Q: What surface of the target does the binder cover?

A: The target is a bacterial thioredoxin-dependent peroxiredoxin. The binder, an antibody Fv, covers a loop near its N-terminus, a stretch of strand and the C-terminal helix, where hydrophobic side chains lie among basic ones. All structures and binding changes here are computed predictions, not observations.

Q: The target sequence is: MNSETIRGIIIGKPAPAFTLQDNSGNFFNFLESIKVSPAILVFYLGDFTPVCTKQLCDYRDHIEQFHNLGMQLFGISKNDRASHKKFAEEHRFPFPLLTDPNNKVAKQYGCSSLFMLGNISRAVFIVNTKGIILYRYIEPTIITRRTSNDLVKVVHQLRENKLI

The starting antibody is: VH: QVQLQQPGTELVKPGASVKLSCKASGYTFTDYLMHWVKQRPGQGLEWIGHIYPGGEETNYNEKFKRMATLTVDKSSSTAYMQLSSLTSEDSAVYYCARLSDDGFYYLDYWGQGTSVTVSS VL: EIQMTQTTSSLSASLGDRVTISCRASQDINKEVNWYQQKPDGTVKLLIYYASNLASGVPSRFSGSGSGTDYSLTISNLEQEDIATYFCQQSPIILITFGGGTKLEIK

Computed backbone of the complex, before any changes:
Amino acid sequence: MNSETIRGIIIGKPAPAFTLQDNSGNFFNFLESIKVSPAILVFYLGDFTPVCTKQLCDYRDHIEQFHNLGMQLFGISKNDRASHKKFAEEHRFPFPLLTDPNNKVAKQYGCSSLFMLGNISRAVFIVNTKGIILYRYIEPTIITRRTSNDLVKVVHQLRENKLI
Amino acid sequence: QVQLQQPGTELVKPGASVKLSCKASGYTFTDYLMHWVKQRPGQGLEWIGHIYPGGEETNYNEKFKRMATLTVDKSSSTAYMQLSSLTSEDSAVYYCARLSDDGFYYLDYWGQGTSVTVSS
Amino acid sequence: EIQMTQTTSSLSASLGDRVTISCRASQDINKEVNWYQQKPDGTVKLLIYYASNLASGVPSRFSGSGSGTDYSLTISNLEQEDIATYFCQQSPIILITFGGGTKLEIK
């Protein structure tokens, strides 16, 4: 169990399917949503926390770069819809925040372990339109995060090789 | 106990195609990605692509996409790579290698490699 | 693509020496690096995965370390059987790349 949270789900395999509610009350069916464009899944620890806010604000401030590269972006945490709605409104996030009760989806993606006592590691996954995981990054500490620049570099590499 | 068996040599004429085999044993074939790797004489390792036998999904290095085709035969636990329109620059050793399934992304078992020689 | 650089292509050392082989990634790969040994007969096997985990059956004289962009493989007590070429390989992205290899010879 101890190694599952550090590994994440394996690259090259189908991403686990899920349906979660977004901050607007709409249901996000993951497999249907990615058919139109590849997705960046951002698993974060919680709404209104300093590192998560910094991370998501960075993505907000650079959202046009992701859109110009044909990418959708989704934030995922255990917080309920009301929290997500408030968090997204206060920071004007231009992407959905998905409610993952009890971190169920995060656990399916390998972002949690018994050492975490139900908590998750901050993580990013990139999934193509066929539902295949092309990139994963699981933060080694609660204070680190992927920047928009880090992710834009990865997306460029994937596009250069026609993998997205 | 895990084994990946590859033929030792293949001789091919320029312009022809070859289908390389990699017979797996000692594990559940459909649960693990199979990767293919090229090595020219005196050169480094170059990733060609992979196939997931369970759903037959493939991903290729763009450099090889026009010449390499990855397939599997689930009933014989055998992975195949077809290389088409071969030139002398395609003379190399071609390895199959299995990707681990423990959440770490490493090639845990390798075939012995097939030496492909393209000559007239 | 993520480039993996092994600046030393060939290395000579004496039996019993401590040898360090370096590998640098073109971006932060969060310890998602593996090390492989290729013997002169062409046989390839995994030595180290996720920067520092020793693969099953690999002698404890092999170790891996590093973080961010800089990684290394260390052989603490060089033996004759360690004559081989050593490759690093990145793993955080589906597009796999290998370092150019470091050929280890014994004086």

How are residues numbered?

A: Sequentially along each chain, rather than by an antibody scheme. Antibody residues are marked heavy-chain or light-chain, and unmarked ones are the target's. Each trial is compared with the reference, the best design so far.

Q: The first trial is light-chain E32D, in CDR-L1, where the glutamate forms a salt bridge with R136. What happens?

A: The modelled interaction gets much weaker. No reliable pose emerges, so any explanation is tentative, but the shorter aspartate may struggle to reach the arginine in this setting.

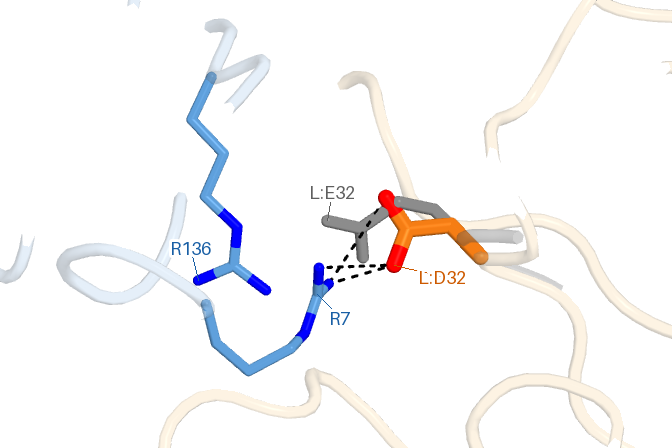
Light-chain E32D near R7 and R136, with the old side chain gray, the new one orange and the target's residues blue. These views use one predicted model apiece and draw its polar contacts as dashes; a bond that most other predictions lack is treated as absent in the text.

Q: Light-chain P92, in CDR-L3, makes a backbone-to-backbone hydrogen bond with R136. What does P92L do?

A: Predicted binding is about the same, and the reference stays. Leucine rests against Y135 instead, while light-chain I93 loses L158 and heavy-chain L33 loses K13. The gain and losses may cancel.

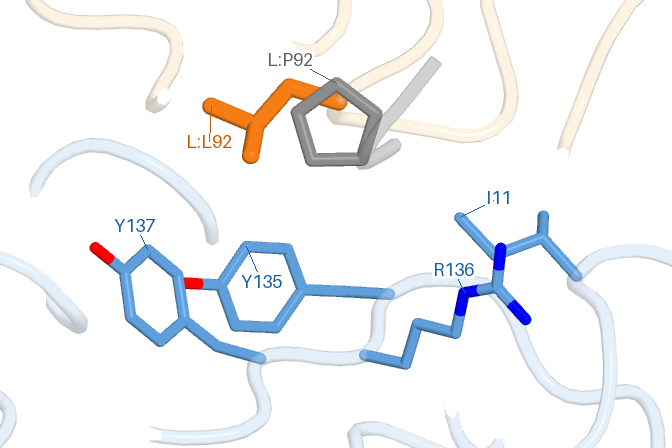
Light-chain P92L with I11, Y135, R136 and Y137.

Q: Heavy-chain L99, in CDR-H3, lies against I10. How does L99Q fare?

A: It is predicted to strengthen binding and becomes the reference. Glutamine hydrogen-bonds to the backbone of I11, probably satisfying a polar group that leucine cannot. Elsewhere, light-chain E1 and I2 take over contact with Q157 from light-chain Q27.

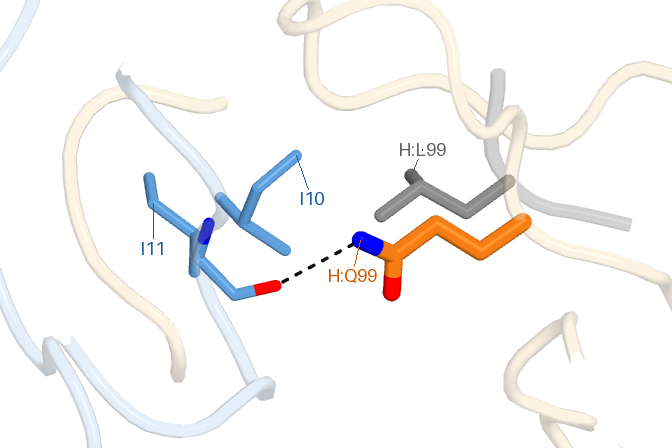
Heavy-chain L99Q beside I10 and I11.

Q: The next trial combines heavy-chain Y52W and G103L with light-chain E32D and I93T. In that order, the old residues touch K13, hydrogen-bond to R136 through the backbone, pair with R136's charge, and contact Y135, Q157 and L158. What is the result?

A: This is a poorer predicted binder. The tryptophan adds P14, and the leucine adds I6 while keeping the backbone bond. However, the aspartate has no stable partner and the threonine retains only Y135. Those losses may outweigh the gains, though no single replacement can be blamed.

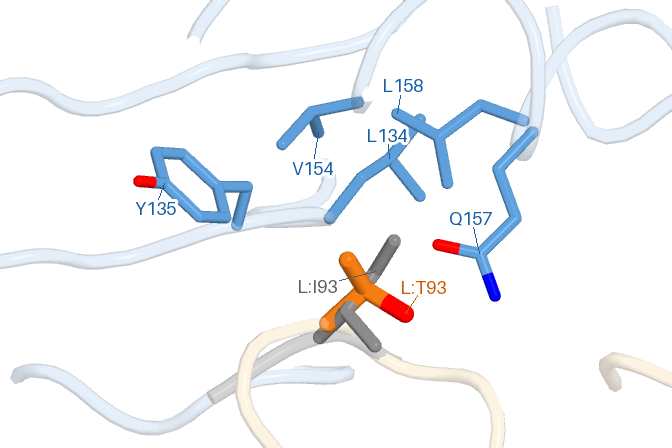
Light-chain I93T with L134, Y135, V154, Q157 and L158.

Q: What about heavy-chain D31Q, in CDR-H1, where the backbone hydrogen-bonds to K13?

A: The modelled interaction is essentially unchanged, so the reference stands. Glutamine keeps that bond, which needs no particular side chain.

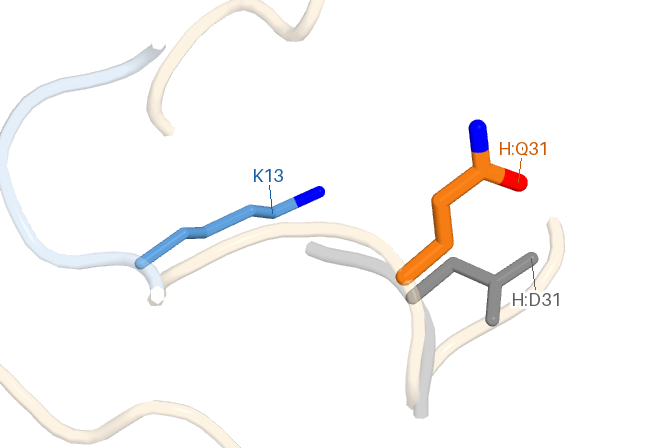
Heavy-chain D31Q beside K13.

Q: Light-chain E32Y puts an aromatic ring in place of the acid paired with R136. How does it compare?

A: It is computed to be unfavorable. Tyrosine lies against Y137 and hydrogen-bonds to the backbone of I138, but the salt bridge disappears and light-chain D28 stops packing against Y137. The new contacts apparently cannot make up for the charge pair.

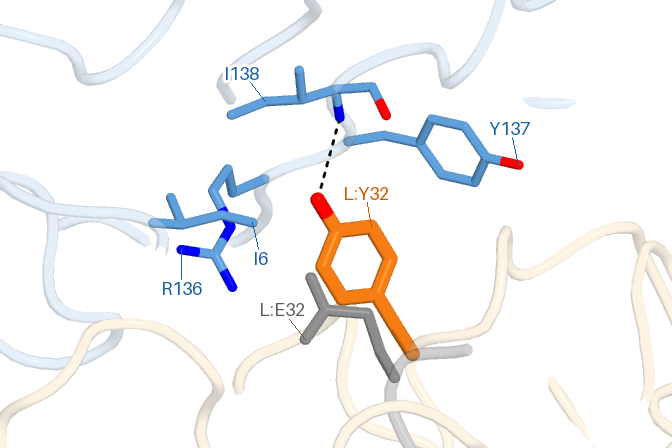
Light-chain E32Y with I6, R136, Y137 and I138.

Q: Heavy-chain Y105, in CDR-H3, rests on I11. What comes of Y105E?

A: The modelled interaction gets stronger, and this design is the new reference. Glutamate still touches I11, hydrogen-bonds to its backbone and forms a salt bridge with R136. It likely suits this spot because its carbon stem can meet the isoleucine while its tip serves the polar groups.

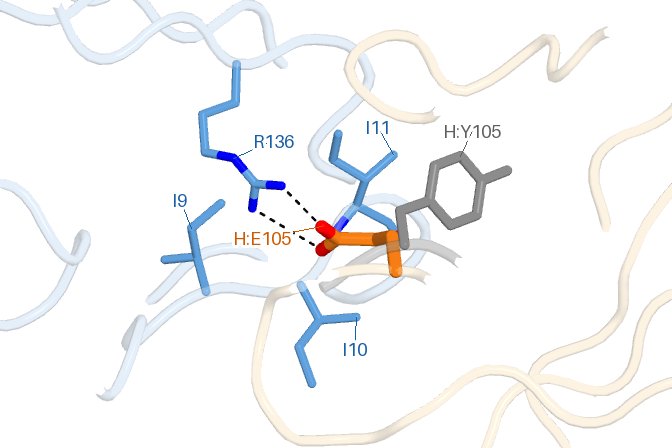
Heavy-chain Y105E among I9, I10, I11 and R136.

Q: Its neighbor, heavy-chain F104, sits against R7. Does F104Y matter?

A: It is predicted to weaken binding greatly. Tyrosine sits against R7 too, so the contacts do not explain the drop.

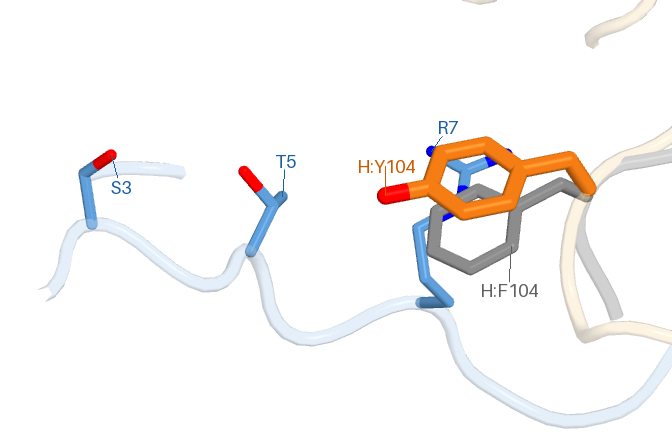
Heavy-chain F104Y near S3, T5 and R7.

Q: Heavy-chain E57, in CDR-H2, only grazes P14 and I132. What does E57I give?

A: A much poorer predicted binder. Isoleucine settles against I132 and some contacts appear elsewhere, but light-chain D28 loses its packing on Y137 and light-chain I94 loses L163. A shift across the interface may be responsible, rather than a poor local fit.

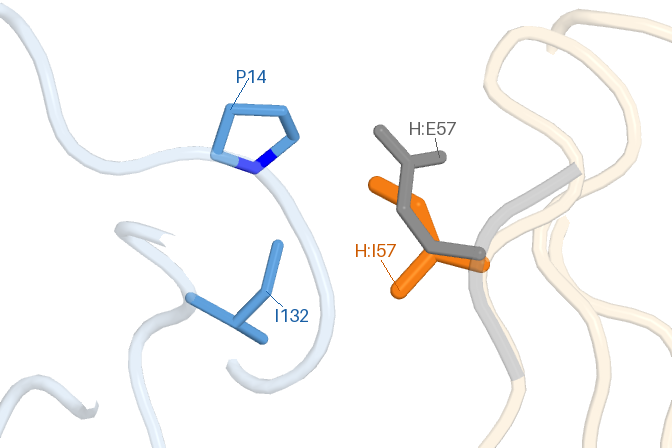
Heavy-chain E57I with P14 and I132.

Q: In the current reference, light-chain E32 forms salt bridges with both R7 and R136. What does E32D do here?

A: Predicted binding hardly changes, and the reference is kept. Aspartate holds both bridges. Whether the shorter acid suffices seems to depend on its surroundings, which now include heavy-chain Q99 and E105.

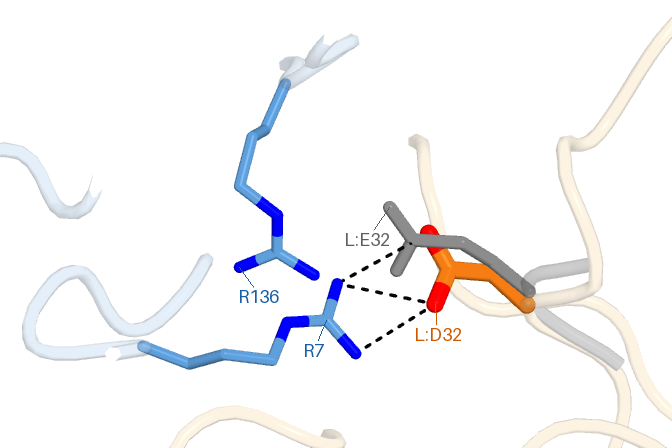
Light-chain E32D with R7 and R136.

Q: Heavy-chain S100, in CDR-H3, just brushes I10. How about S100N?

A: The replacement is computed to be strongly unfavorable. Asparagine finds no lasting target contact, and heavy-chain L33 loses K13, although heavy-chain E105 gains I10. The larger side chain may disturb the loop's shape.

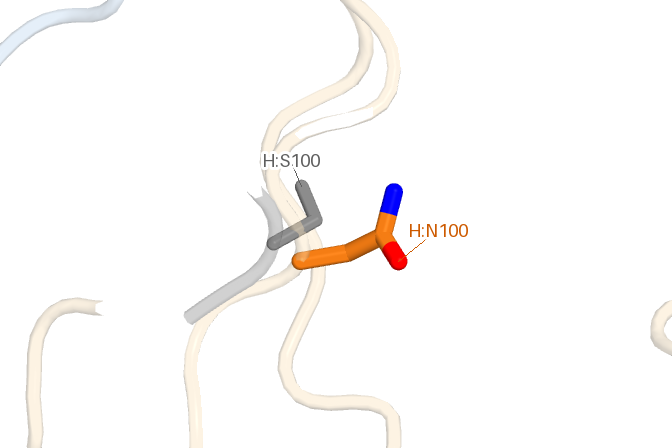
Heavy-chain S100N, with no target residue close enough to be drawn.

Q: Light-chain Y50, in CDR-L2, hydrogen-bonds to R7. What follows from Y50L?

A: The modelled interaction gets far weaker. Leucine makes no consistent contact with the target, and heavy-chain N59 loses L163. Its side chain cannot hydrogen-bond, which probably leaves R7 less well held.

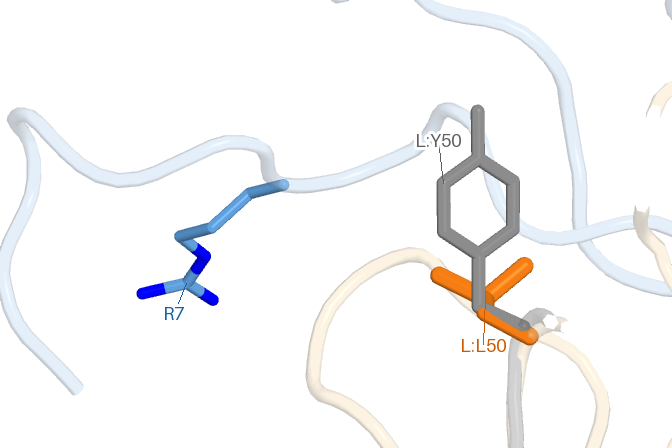
Light-chain Y50L near R7.

Q: Back at heavy-chain D31, with its backbone bond to K13, what does D31K do?

A: It is predicted to weaken binding. That bond survives, but heavy-chain E62 loses its hydrogen bond to N161 and light-chain I94 loses L163. Since neutral glutamine is tolerated, repulsion between the new lysine and K13 is a plausible cause.

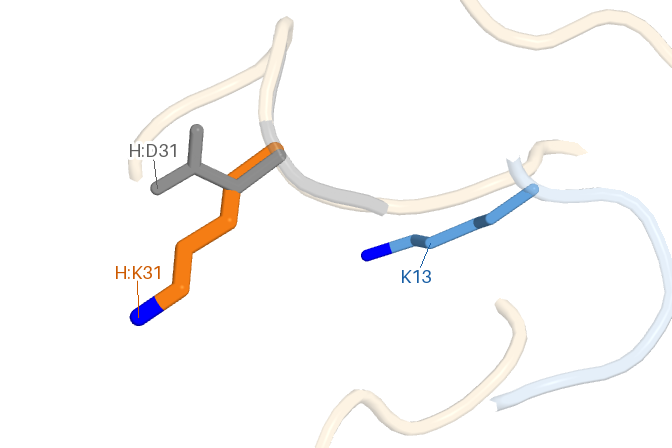
Heavy-chain D31K beside K13.

Q: Heavy-chain D102, in CDR-H3, makes only glancing contact with T5 and R7. And D102I?

A: That design is a poorer predicted binder. Isoleucine is just as loosely engaged, so the contacts say little. An acid may simply suit the arginine's surroundings better than an exposed hydrophobic group.

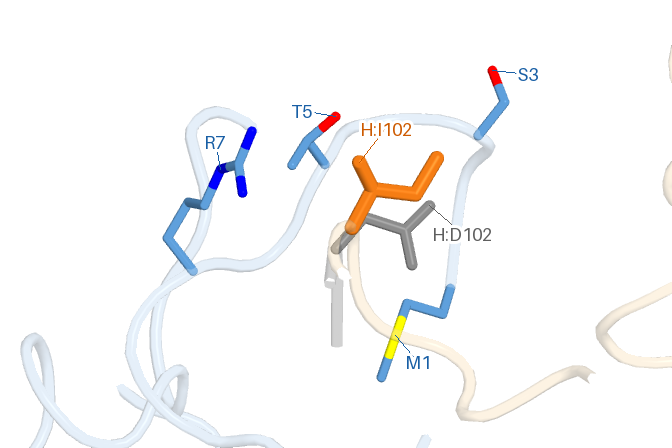
Heavy-chain D102I near M1, S3, T5 and R7.

Q: Another trial joins heavy-chain Y32N, E57I and F104Y with light-chain P92L. In order, the old residues skim K13, graze P14 and I132, lie against R7, and share a backbone bond with R136. How does the set fare?

A: It is computed to be favorable and becomes the reference. The asparagine has no firm target contact, the isoleucine packs against both P14 and I132, the tyrosine stays on R7, and the leucine meets Y135. Light-chain I93 loses L158.

Alone, heavy-chain E57I and F104Y are each strongly unfavorable in the predictions, and light-chain P92L is neutral on the starting design. The replacements therefore seem to depend on one another. Heavy-chain Y32N is never tested alone, so it cannot take the credit.

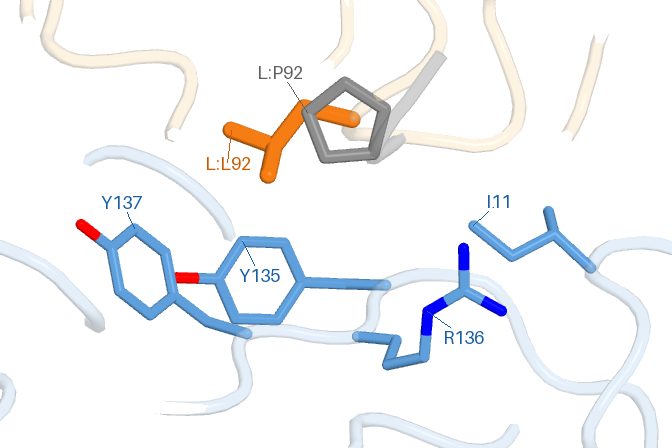
Light-chain P92L with I11, Y135, R136 and Y137.

Q: Light-chain L92 now rests against Y135. What does L92Y do?

A: The modelled interaction gets weaker. Tyrosine hydrogen-bonds to Y135 and packs against it and Y137, but light-chain D28 loses its hydrogen bond and packing with Y137, and heavy-chain I57 loses P14. The larger ring may crowd out an existing partner, a cost that heavy-chain E105's new contacts with R7 and I10 apparently do not repay.

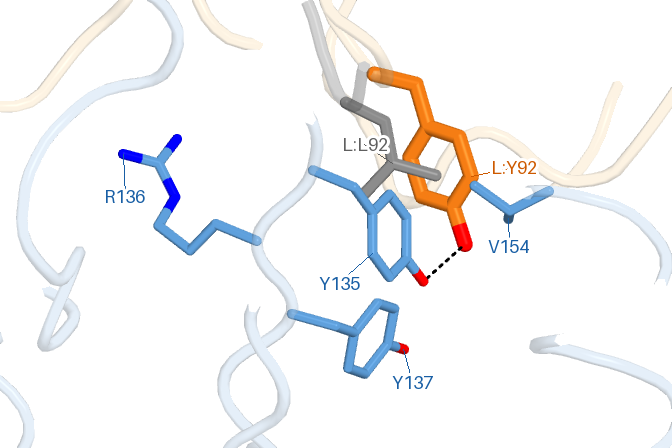
Light-chain L92Y with Y135, R136, Y137 and V154.

Q: Which design is best overall?

A: The one carrying heavy-chain Y32N, E57I, L99Q, F104Y and Y105E with light-chain P92L. It is a far better predicted binder than the start, and its interface is modelled with confidence.

Its sequence is: VH: QVQLQQPGTELVKPGASVKLSCKASGYTFTDNLMHWVKQRPGQGLEWIGHIYPGGEITNYNEKFKRMATLTVDKSSSTAYMQLSSLTSEDSAVYYCARQSDDGYEYLDYWGQGTSVTVSS VL: EIQMTQTTSSLSASLGDRVTISCRASQDINKEVNWYQQKPDGTVKLLIYYASNLASGVPSRFSGSGSGTDYSLTISNLEQEDIATYFCQQSLIILITFGGGTKLEIK

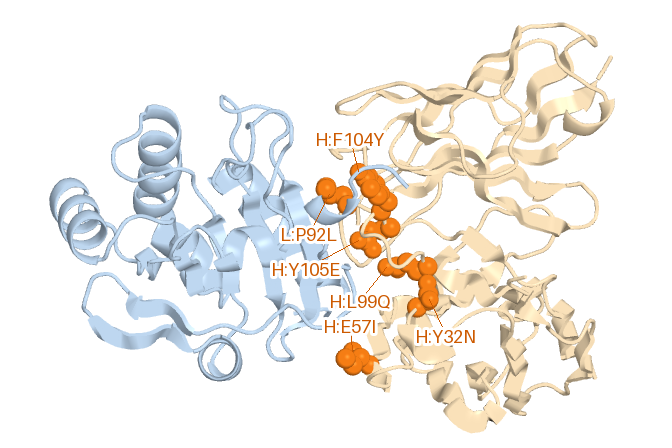
The whole final complex, with the target pale blue, the binder pale orange and side chains that differ from the start as orange spheres.

Q: What does this target want from a binder?

A: The predictions favor acids around R7 and R136, at light-chain 32 and heavy-chain 105, with light-chain Y50 as a hydrogen-bonding partner for R7. They also favor polar side chains that reach the backbone of I11, as heavy-chain Q99 and E105 do.

Hydrophobic residues carry much of the rest: light-chain L92 and I93 on Y135, light-chain I94 on I11, L134 and L163, and heavy-chain L33 and Y52 along G12 to P14. Light-chain D28 holds Y137 and pairs with R146.

The predictions argue against a positive charge near K13, removing the acid at heavy-chain 102 or light-chain 32, enlarging heavy-chain S100, and a bulky ring at light-chain 92. Heavy-chain I57 and Y104 are favored only within their combination, so each replacement is best judged in the design that will carry it.